Antibody variants against a HicA family toxin

The target was the HicA family toxin of a toxin-antitoxin system: MTGTTPEHLSEHHRTTLEQIERHPTSHNLEWHAVLALLEEAADVREEHDGKYIVKLGEERLVLTRPRHKDVDEQMIVDLRHLFTSAGYLPTGE

The starting antibody Fv, numbered sequentially along each chain, was: VH: QVQLVQSGAEVKKPGASVKVSCKAFGYTFTDSYIHWVRQAPGQGLEWVGWINLNSGSTRYAQKFQGRVTMTRDTSISTAYMELSRLRSDDTAVYYCARRGAYKREDEDNYWGQGTMVTVSS VL: DIQMTQSPSSVSASVGDRVTIACQASQSIFNDLNWYQQRPGKAPQLLIYKASSLRSGVPSRFSGSGSGTDFTLTINSLQPEDFATYYCQQDEFQPRTFGGGTKLEIK

Structure prediction before any mutation:
Amino acid sequence: MTGTTPEHLSEHHRTTLEQIERHPTSHNLEWHAVLALLEEAADVREEHDGKYIVKLGEERLVLTRPRHKDVDEQMIVDLRHLFTSAGYLPTGE
Amino acid sequence: QVQLVQSGAEVKKPGASVKVSCKAFGYTFTDSYIHWVRQAPGQGLEWVGWINLNSGSTRYAQKFQGRVTMTRDTSISTAYMELSRLRSDDTAVYYCARRGAYKREDEDNYWGQGTMVTVSS
Amino acid sequence: DIQMTQSPSSVSASVGDRVTIACQASQSIFNDLNWYQQRPGKAPQLLIYKASSLRSGVPSRFSGSGSGTDFTLTINSLQPEDFATYYCQQDEFQPRTFGGGTKLEIK
């Protein structure tokens, strides 16, 4: 089944999601892995300037392609909040 | 076969609160959203907010912020909307609607029958 | 908030007619526009999502077009069951907002 539900993520993308969840925040999460996860789970629209509009469930998040291959800590925090709000990650514990 | 069944009509005085329930039948409750939409008599549709049934996360329209609370009880497949400090212009039919997330819009669009809430002094 | 302006507010038509309903957003919503049909005393039902995608089970006489700010719902060869109120709704920004509705009445 294609779609946005947590139980239908591919194994590769579930591994990426676990990296987003991890504490302390990962330093080795690559942009291409994040983008691939988002494209499986969400509506992703790229604008001209490396800006991405992500709609996951009913949530909207704007991301900028990082200058390095790895995403920074703030993006991981934003992604963790996004996926938690949309029901992909457990809440607040 | 998906079905949303709402609680019955309510008559309230100004200043009171109302809590409307929306019970889901015929599917797994947990990975979708419930939207609440109201319609005053003879008027158009107005979005009140949504709740994510898995996480409990909510978003409310600004005009209801501070007066509306949306909750759910996954053990009985029921979503709730509570509106406080009622006034006469809150008189409306209140609908719950299950909407599919992105890539599932075609599969998942079900509405409750509506709950009439009448606020009169 | 995104303002959604529908026109006309009402239209009288006969069975077999073609009807066009317009919806304009106050800023670009890309293709994130839904069309709903509401019969008297009933809950709304989704007809079209993403501006032009027809929901399964909706008759092909319904079609949607447009992107950005200007959108159109067209009903070809009206049937008796099509006499209802139609709403557009933007789905790009919070809060979700509806147009004011277009009441389609039998002439």
């Amino acid at each position: 089944m294609t779609g946005t539900t947590p139980e239908h993520l591919s194994e590769h993308h579930r591994t990426t999601l676990e990296q987003i969840e991890r504490h302390p925040t990962s330093h080795n999460l690559e942009w291409h892995a994040v983008l691939a996860l988002l494209e499986e789970a969400a509506d992703v629209r790229e604008e001209h300037d490396g800006k991405y509009i992500v709609k996951l469930g009913e949530e909207r998040l704007v991301l900028t392609r990082p200058r390095h291959k790895d995403v920074d800590e703030q993006m991981i925090v934003d992604l963790r909040h996004l996926f938690t709000s949309a029901g992909y990650l457990p809440t607040g514990e | 076969q998906v079905q949303l069944v709402q609680s019955g009509a309510e008559v309230k005085k100004p200043g009171a609160s109302v809590k409307v329930s929306c019970k889901a039948f015929g599917y797994t409750f947990t990975d979708s959203y419930i939207h609440w939409v109201r319609q005053a008599p003879g008027q158009g549709l107005e979005w009140v907010g949504w709740i994510n049934l898995n996480s409990g996360s909510t978003r409310y329209a600004q005009k209801f912020q501070g007066r509306v609370t949306m909750t759910r009880d996954t053990s009985i497949s029921t979503a709730y909307m509570e509106l406080s400090r009622l006034r006469s212009d809150d008189t409306a039919v209140y609908y719950c609607a299950r909407r599919g997330a992105y890539k599932r819009e075609d599969e998942d669009n079900y509405w409750g029958q509506g709950t009439m809430v009448t606020v009169s002094s | 908030d995104i303002q959604m302006t529908q026109s006309p507010s009402s239209v009288s038509a006969s069975v077999g007619d073609r009807v066009t309903i317009a919806c304009q957003a106050s800023q670009s919503i890309f293709n994130d526009l839904n069309w709903y049909q509401q019969r008297p005393g009933k809950a709304p039902q989704l007809l079209i999502y993403k501006a032009s995608s027809l929901r399964s089970g909706v008759p092909s006489r319904f079609s949607g077009s447009g992107s950005g700010t200007d959108f159109t719902l067209t009903i070809n060869s009206l049937q008796p069951e099509d006499f209802a109120t139609y709403y557009c709704q933007q789905d790009e920004f919070q809060p979700r907002t509806f147009g004011g509705g277009t009441k389609l009445e039998i002439k």

All the structures and binding effects described here were predicted by computation, and none was measured.

The first mutant combined VH N52T in CDR-H2 with VH R104L in CDR-H3. The asparagine had hydrogen bonded to the backbone of target A86, while the arginine had no lasting contact. Predicted binding was greatly reduced. The model could not place the antibody reliably, and the effects of the two mutations could not be separated.

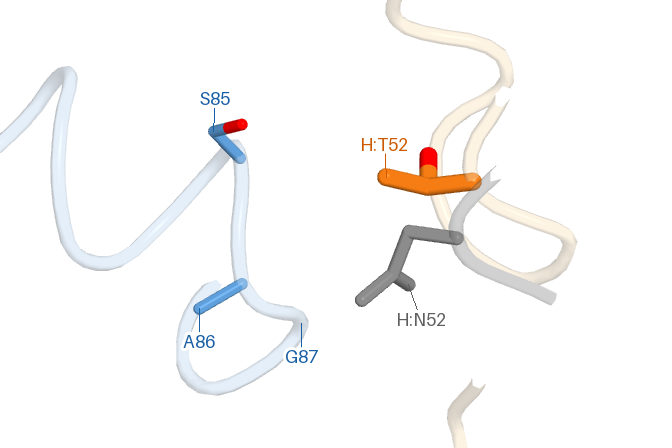
VH N52T is shown near target S85, A86 and G87, with the old side chain gray, the new one orange and the target residues blue. Here and below, any dashes link polar atoms that lie close in one sampled model; a bond that most other predictions lack is treated as absent in the text.

The next mutant paired VH N52T with VL F30W in CDR-L1, where the phenylalanine had rested against target R45. Predicted binding was essentially unchanged. The tryptophan kept that contact and hydrogen bonded to target E47, while the threonine only grazed target S85. Either VH R104L had caused much of the earlier loss, or the tryptophan offset a cost of the threonine here.

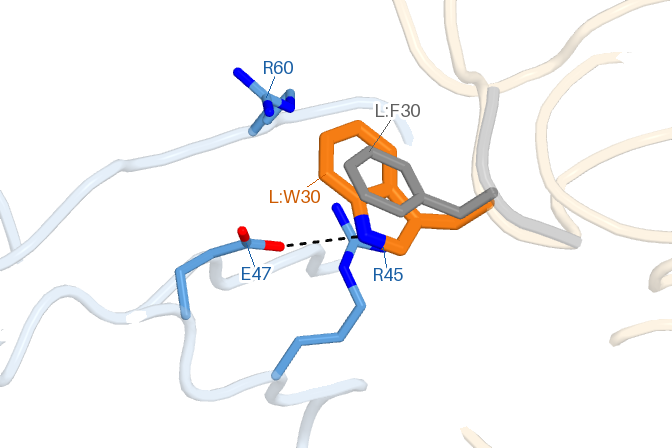
VL F30W is shown with target R45, E47 and R60.

VH N52D, made alone, replaced the amide that bonded to target A86 with a carboxylate. This mutant was less likely to bind, by the model, and had no dependable pose. Aspartate resembles asparagine in shape but cannot donate a hydrogen bond, which probably mattered beside the backbone carbonyls at the end of a target helix.

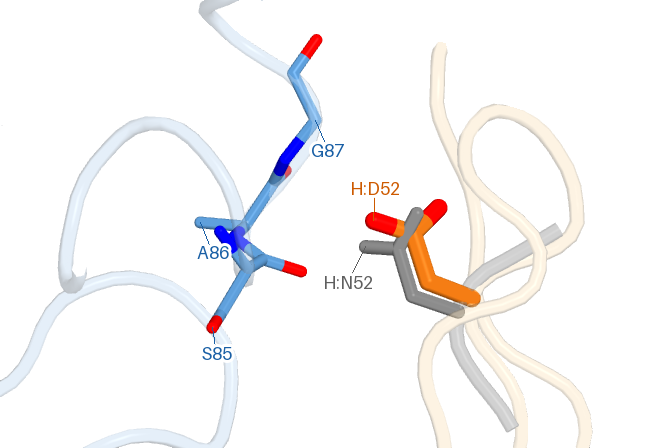
VH N52D is overlaid on the earlier pose, beside target S85, A86 and G87.

Then came VH R99S with VL D32G. The CDR-H3 arginine had brushed target E58, and the CDR-L1 aspartate had formed a salt bridge with target K55 while lying near the like-charged D43. Predicted binding stayed about level. The serine hydrogen bonded to target E58, the glycine made no stable contact, and VL N31 gained a hydrogen bond to target R45. Gains and losses may have cancelled.

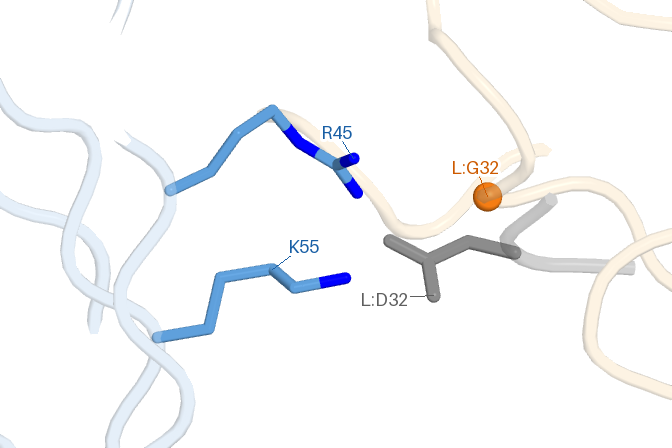
VL D32G is shown with target R45 and K55.

VH L53A and VH S57A trimmed two CDR-H2 side chains. The leucine had no regular partner on the target, and the serine had lain against target S85. Predicted binding improved, and this mutant replaced the starting design as the current lead. VH A57 still touched target S85 and VH A53 still lacked a partner, so the contacts did not explain the gain.

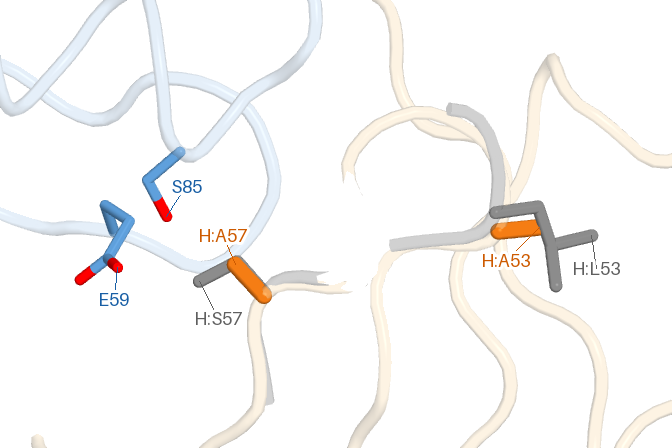
VH S57A and L53A are shown with target E59 and S85.

On that lead, VH N52K and VL D32E lengthened the residues that had bonded to target A86 and K55, respectively. The mutant was far less likely to bind, by the model, and no reliable complex emerged. Lysine may have been too long for the asparagine's place, although the glutamate could also have contributed.

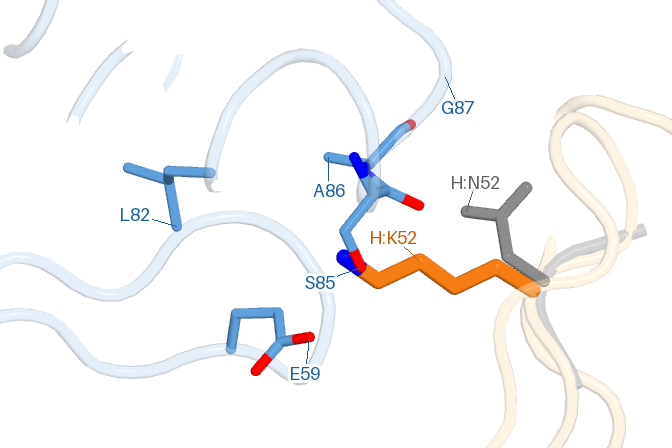
VH N52K is overlaid on the earlier pose, among target E59, L82, S85, A86 and G87.

VH R99E reversed the charge of an arginine that, in the current lead, formed a salt bridge with target E58. Predicted binding fell sharply, and the pose became uncertain. Since serine had been tolerated here in a double mutant, repulsion from target E58 seemed a likelier cause than simply losing the arginine.

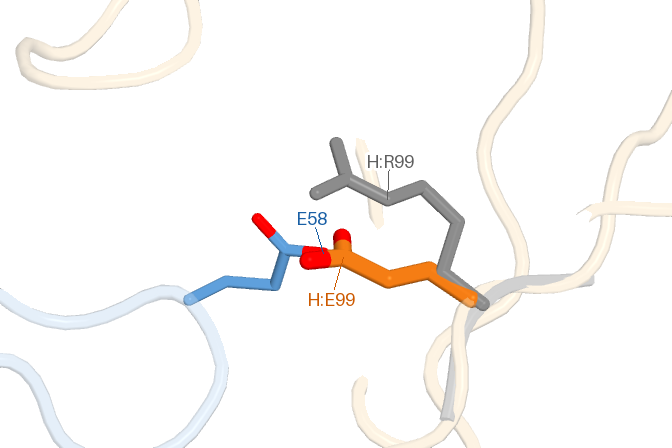
VH R99E is overlaid on the earlier pose, next to target E58.

VH Y27E and VH N52P changed a CDR-H1 tyrosine with no persistent contact and the asparagine bonded to target A86. Predicted binding was reduced. The antibody adopted a different pose, with the proline against target E39 and the glutamate unengaged. Proline could not supply the old hydrogen bond and may have reshaped the loop, though its effect was not isolated.

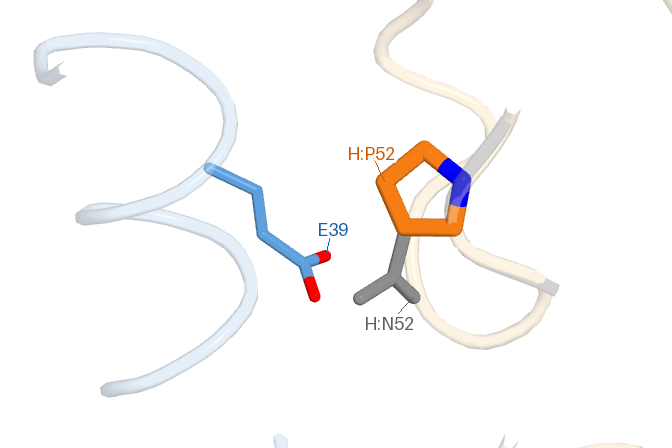
VH N52P is shown near target E39, with the old binder overlaid on the new pose.

VH D31S was then combined with VL F93S. The CDR-H1 aspartate had no consistent contact, whereas the CDR-L3 phenylalanine had packed against target R60. The model rated this mutant less likely to bind. Neither serine engaged the target, the pose shifted, and VH W50 and R59 lost their contacts with target E59. The aromatic ring may have helped to hold the antibody's orientation.

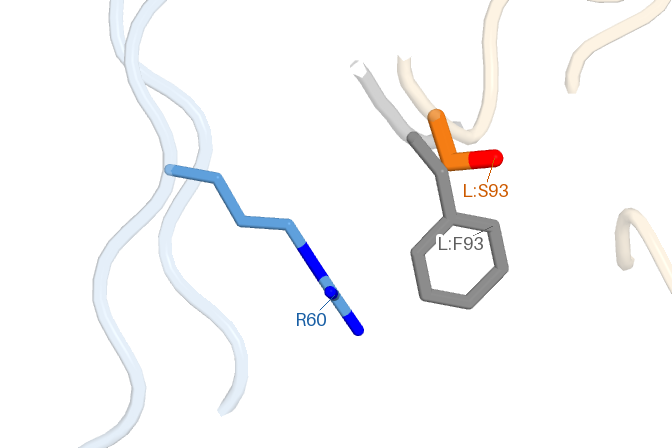
VL F93S is shown beside target R60.

VL F30D put an acid in place of the ring that lay against target R45 and E47 in the current lead. Predicted binding improved, and the mutation was carried forward. The aspartate still packed against target R45 and added a salt bridge to it. Matching that arginine's charge apparently suited the site better than covering it with an aromatic ring.

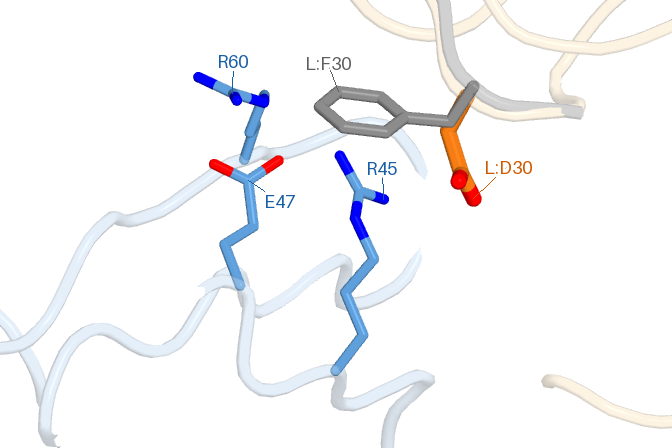
VL F30D is shown with target R45, E47 and R60.

Next, VL E92H altered the CDR-L3 glutamate that formed salt bridges with target R45, K55 and R60. Predicted binding dropped. The histidine touched and hydrogen bonded to target R60, but the salt bridges were gone. A largely neutral side chain was probably a poorer match for this basic patch on the target's strands.

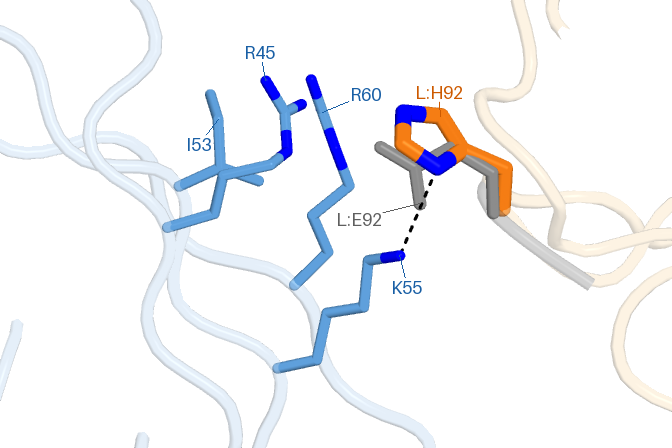
VL E92H is shown among target R45, I53, K55 and R60.

VH N52S came with VH Y102D. In the current lead, the asparagine bonded to the backbone of target S85 and A86, and the CDR-H3 tyrosine nestled against target T4, T5, P6 and Y88. This mutant was much less likely to bind, by the model. The pose shifted, the serine kept only the bond to target S85, and the aspartate found no partner. Lost aromatic packing was a plausible cause, but either mutation could have mattered.

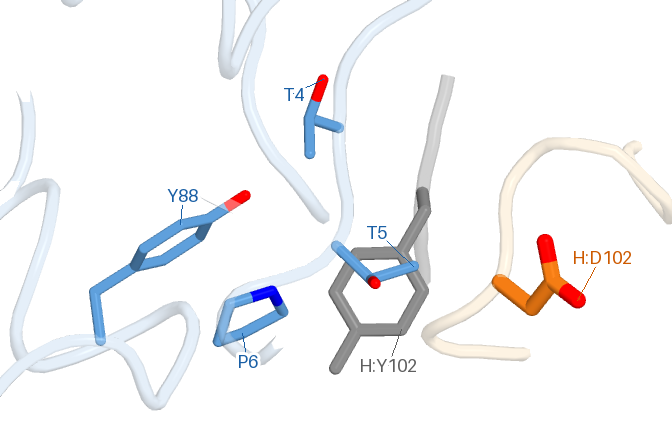
VH Y102D is shown with target T4, T5, P6 and Y88.

VH A57S restored the original serine where alanine had been touching target S85. Predicted binding was about the same, and the current lead was retained. The serine kept the contact and added a hydrogen bond to that residue. Because either side chain served, the earlier gain probably owed more to VH L53A.

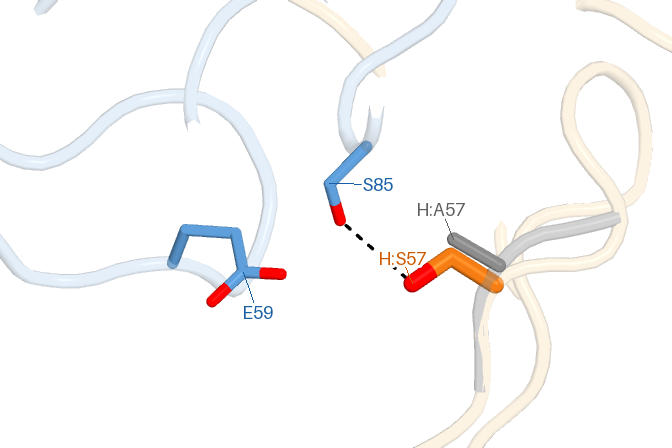
VH A57S is shown near target E59 and S85.

VH Y102V substituted a small, branched side chain for the ring lying against target T4, T5, P6 and Y88. Predicted binding was greatly reduced. The valine reached only target G3, and neighbouring VH K103 lost its backbone hydrogen bonds to target E39 and A42. Hydrophobic character alone seemed insufficient, and the ring's size may have helped to seat the loop.

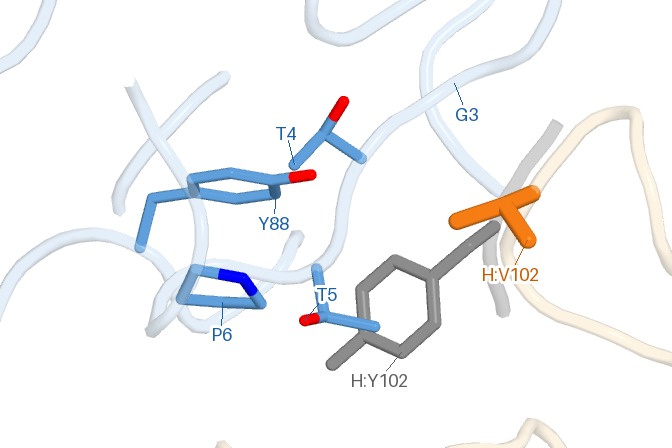
VH Y102V is shown with target G3, T4, T5, P6 and Y88.

VH R59M and VL D32I put nonpolar side chains in place of the salt bridge partners of target E59 and K55, respectively. By the model, binding became less likely. The methionine made no lasting contact, and the isoleucine only skimmed target K55. The missing charge pairs were the likely reason, perhaps chiefly that of VH R59, since glycine at VL 32 had been tolerated in another pairing.

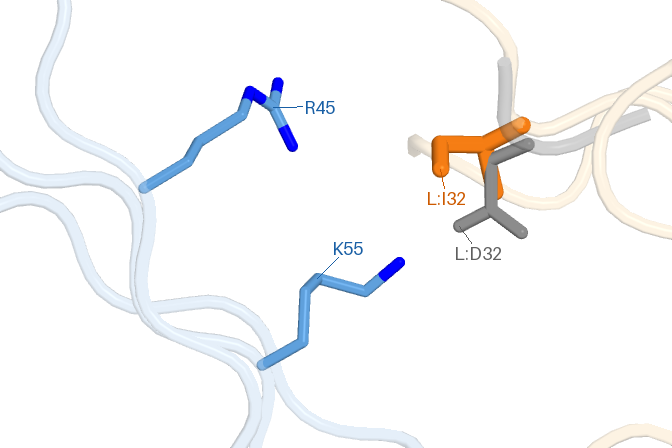
VL D32I is shown beside target R45 and K55.

VH N54R was combined with VH A57S in CDR-H2. The asparagine had touched target G87 and hydrogen bonded to its backbone, and the alanine had rested on target S85. Predicted binding improved, making this the current lead. Both new residues kept the packing, but the hydrogen bond disappeared. As VH A57S alone had been neutral, the arginine probably supplied the gain, for reasons the contacts did not reveal.

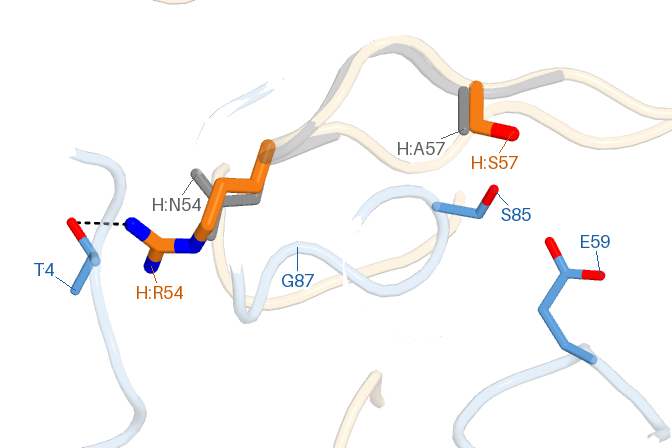
VH N54R and A57S are shown with target T4, E59, S85 and G87.

That mutant was the best overall and was far more likely to bind than the start, by the model. It carried VH L53A, VH N54R and VL F30D, with VH 57 back to serine: VH: QVQLVQSGAEVKKPGASVKVSCKAFGYTFTDSYIHWVRQAPGQGLEWVGWINARSGSTRYAQKFQGRVTMTRDTSISTAYMELSRLRSDDTAVYYCARRGAYKREDEDNYWGQGTMVTVSS VL: DIQMTQSPSSVSASVGDRVTIACQASQSIDNDLNWYQQRPGKAPQLLIYKASSLRSGVPSRFSGSGSGTDFTLTINSLQPEDFATYYCQQDEFQPRTFGGGTKLEIK

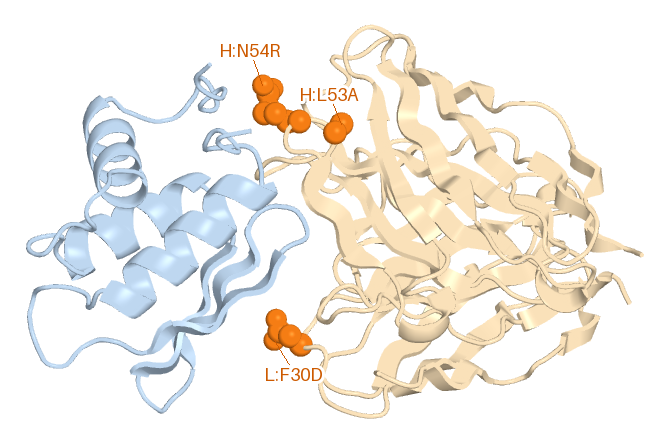
The final complex is shown with the target pale blue, the antibody pale orange and the side chains that differ from the start as orange spheres.

So what did this target want from a binder? The predictions favored complementary charges on two neighbouring patches. Target R45, K55 and R60 were met by acids at VL 30, 32 and 92, with the clearest evidence at 30 and 92. Target E58 and E59 were met by arginines at VH 59, VH 99 and VL 96, supported by VH Y33, H35 and W50, although VL 96 and these supporting residues were never varied.

Around those charges, the predictions favored a large aromatic ring at VH 102 against target P6 and Y88, probably another at VL 93 against target R60, and a hydrogen-bonding asparagine at VH 52. Alanine at VH 53 and arginine at VH 54 appeared helpful, while VH 57 accepted alanine or serine. The changes to avoid, by the model, were an acid at VH 99 or VH 52, a small side chain at VH 102, and loss of the negative charge at VL 92.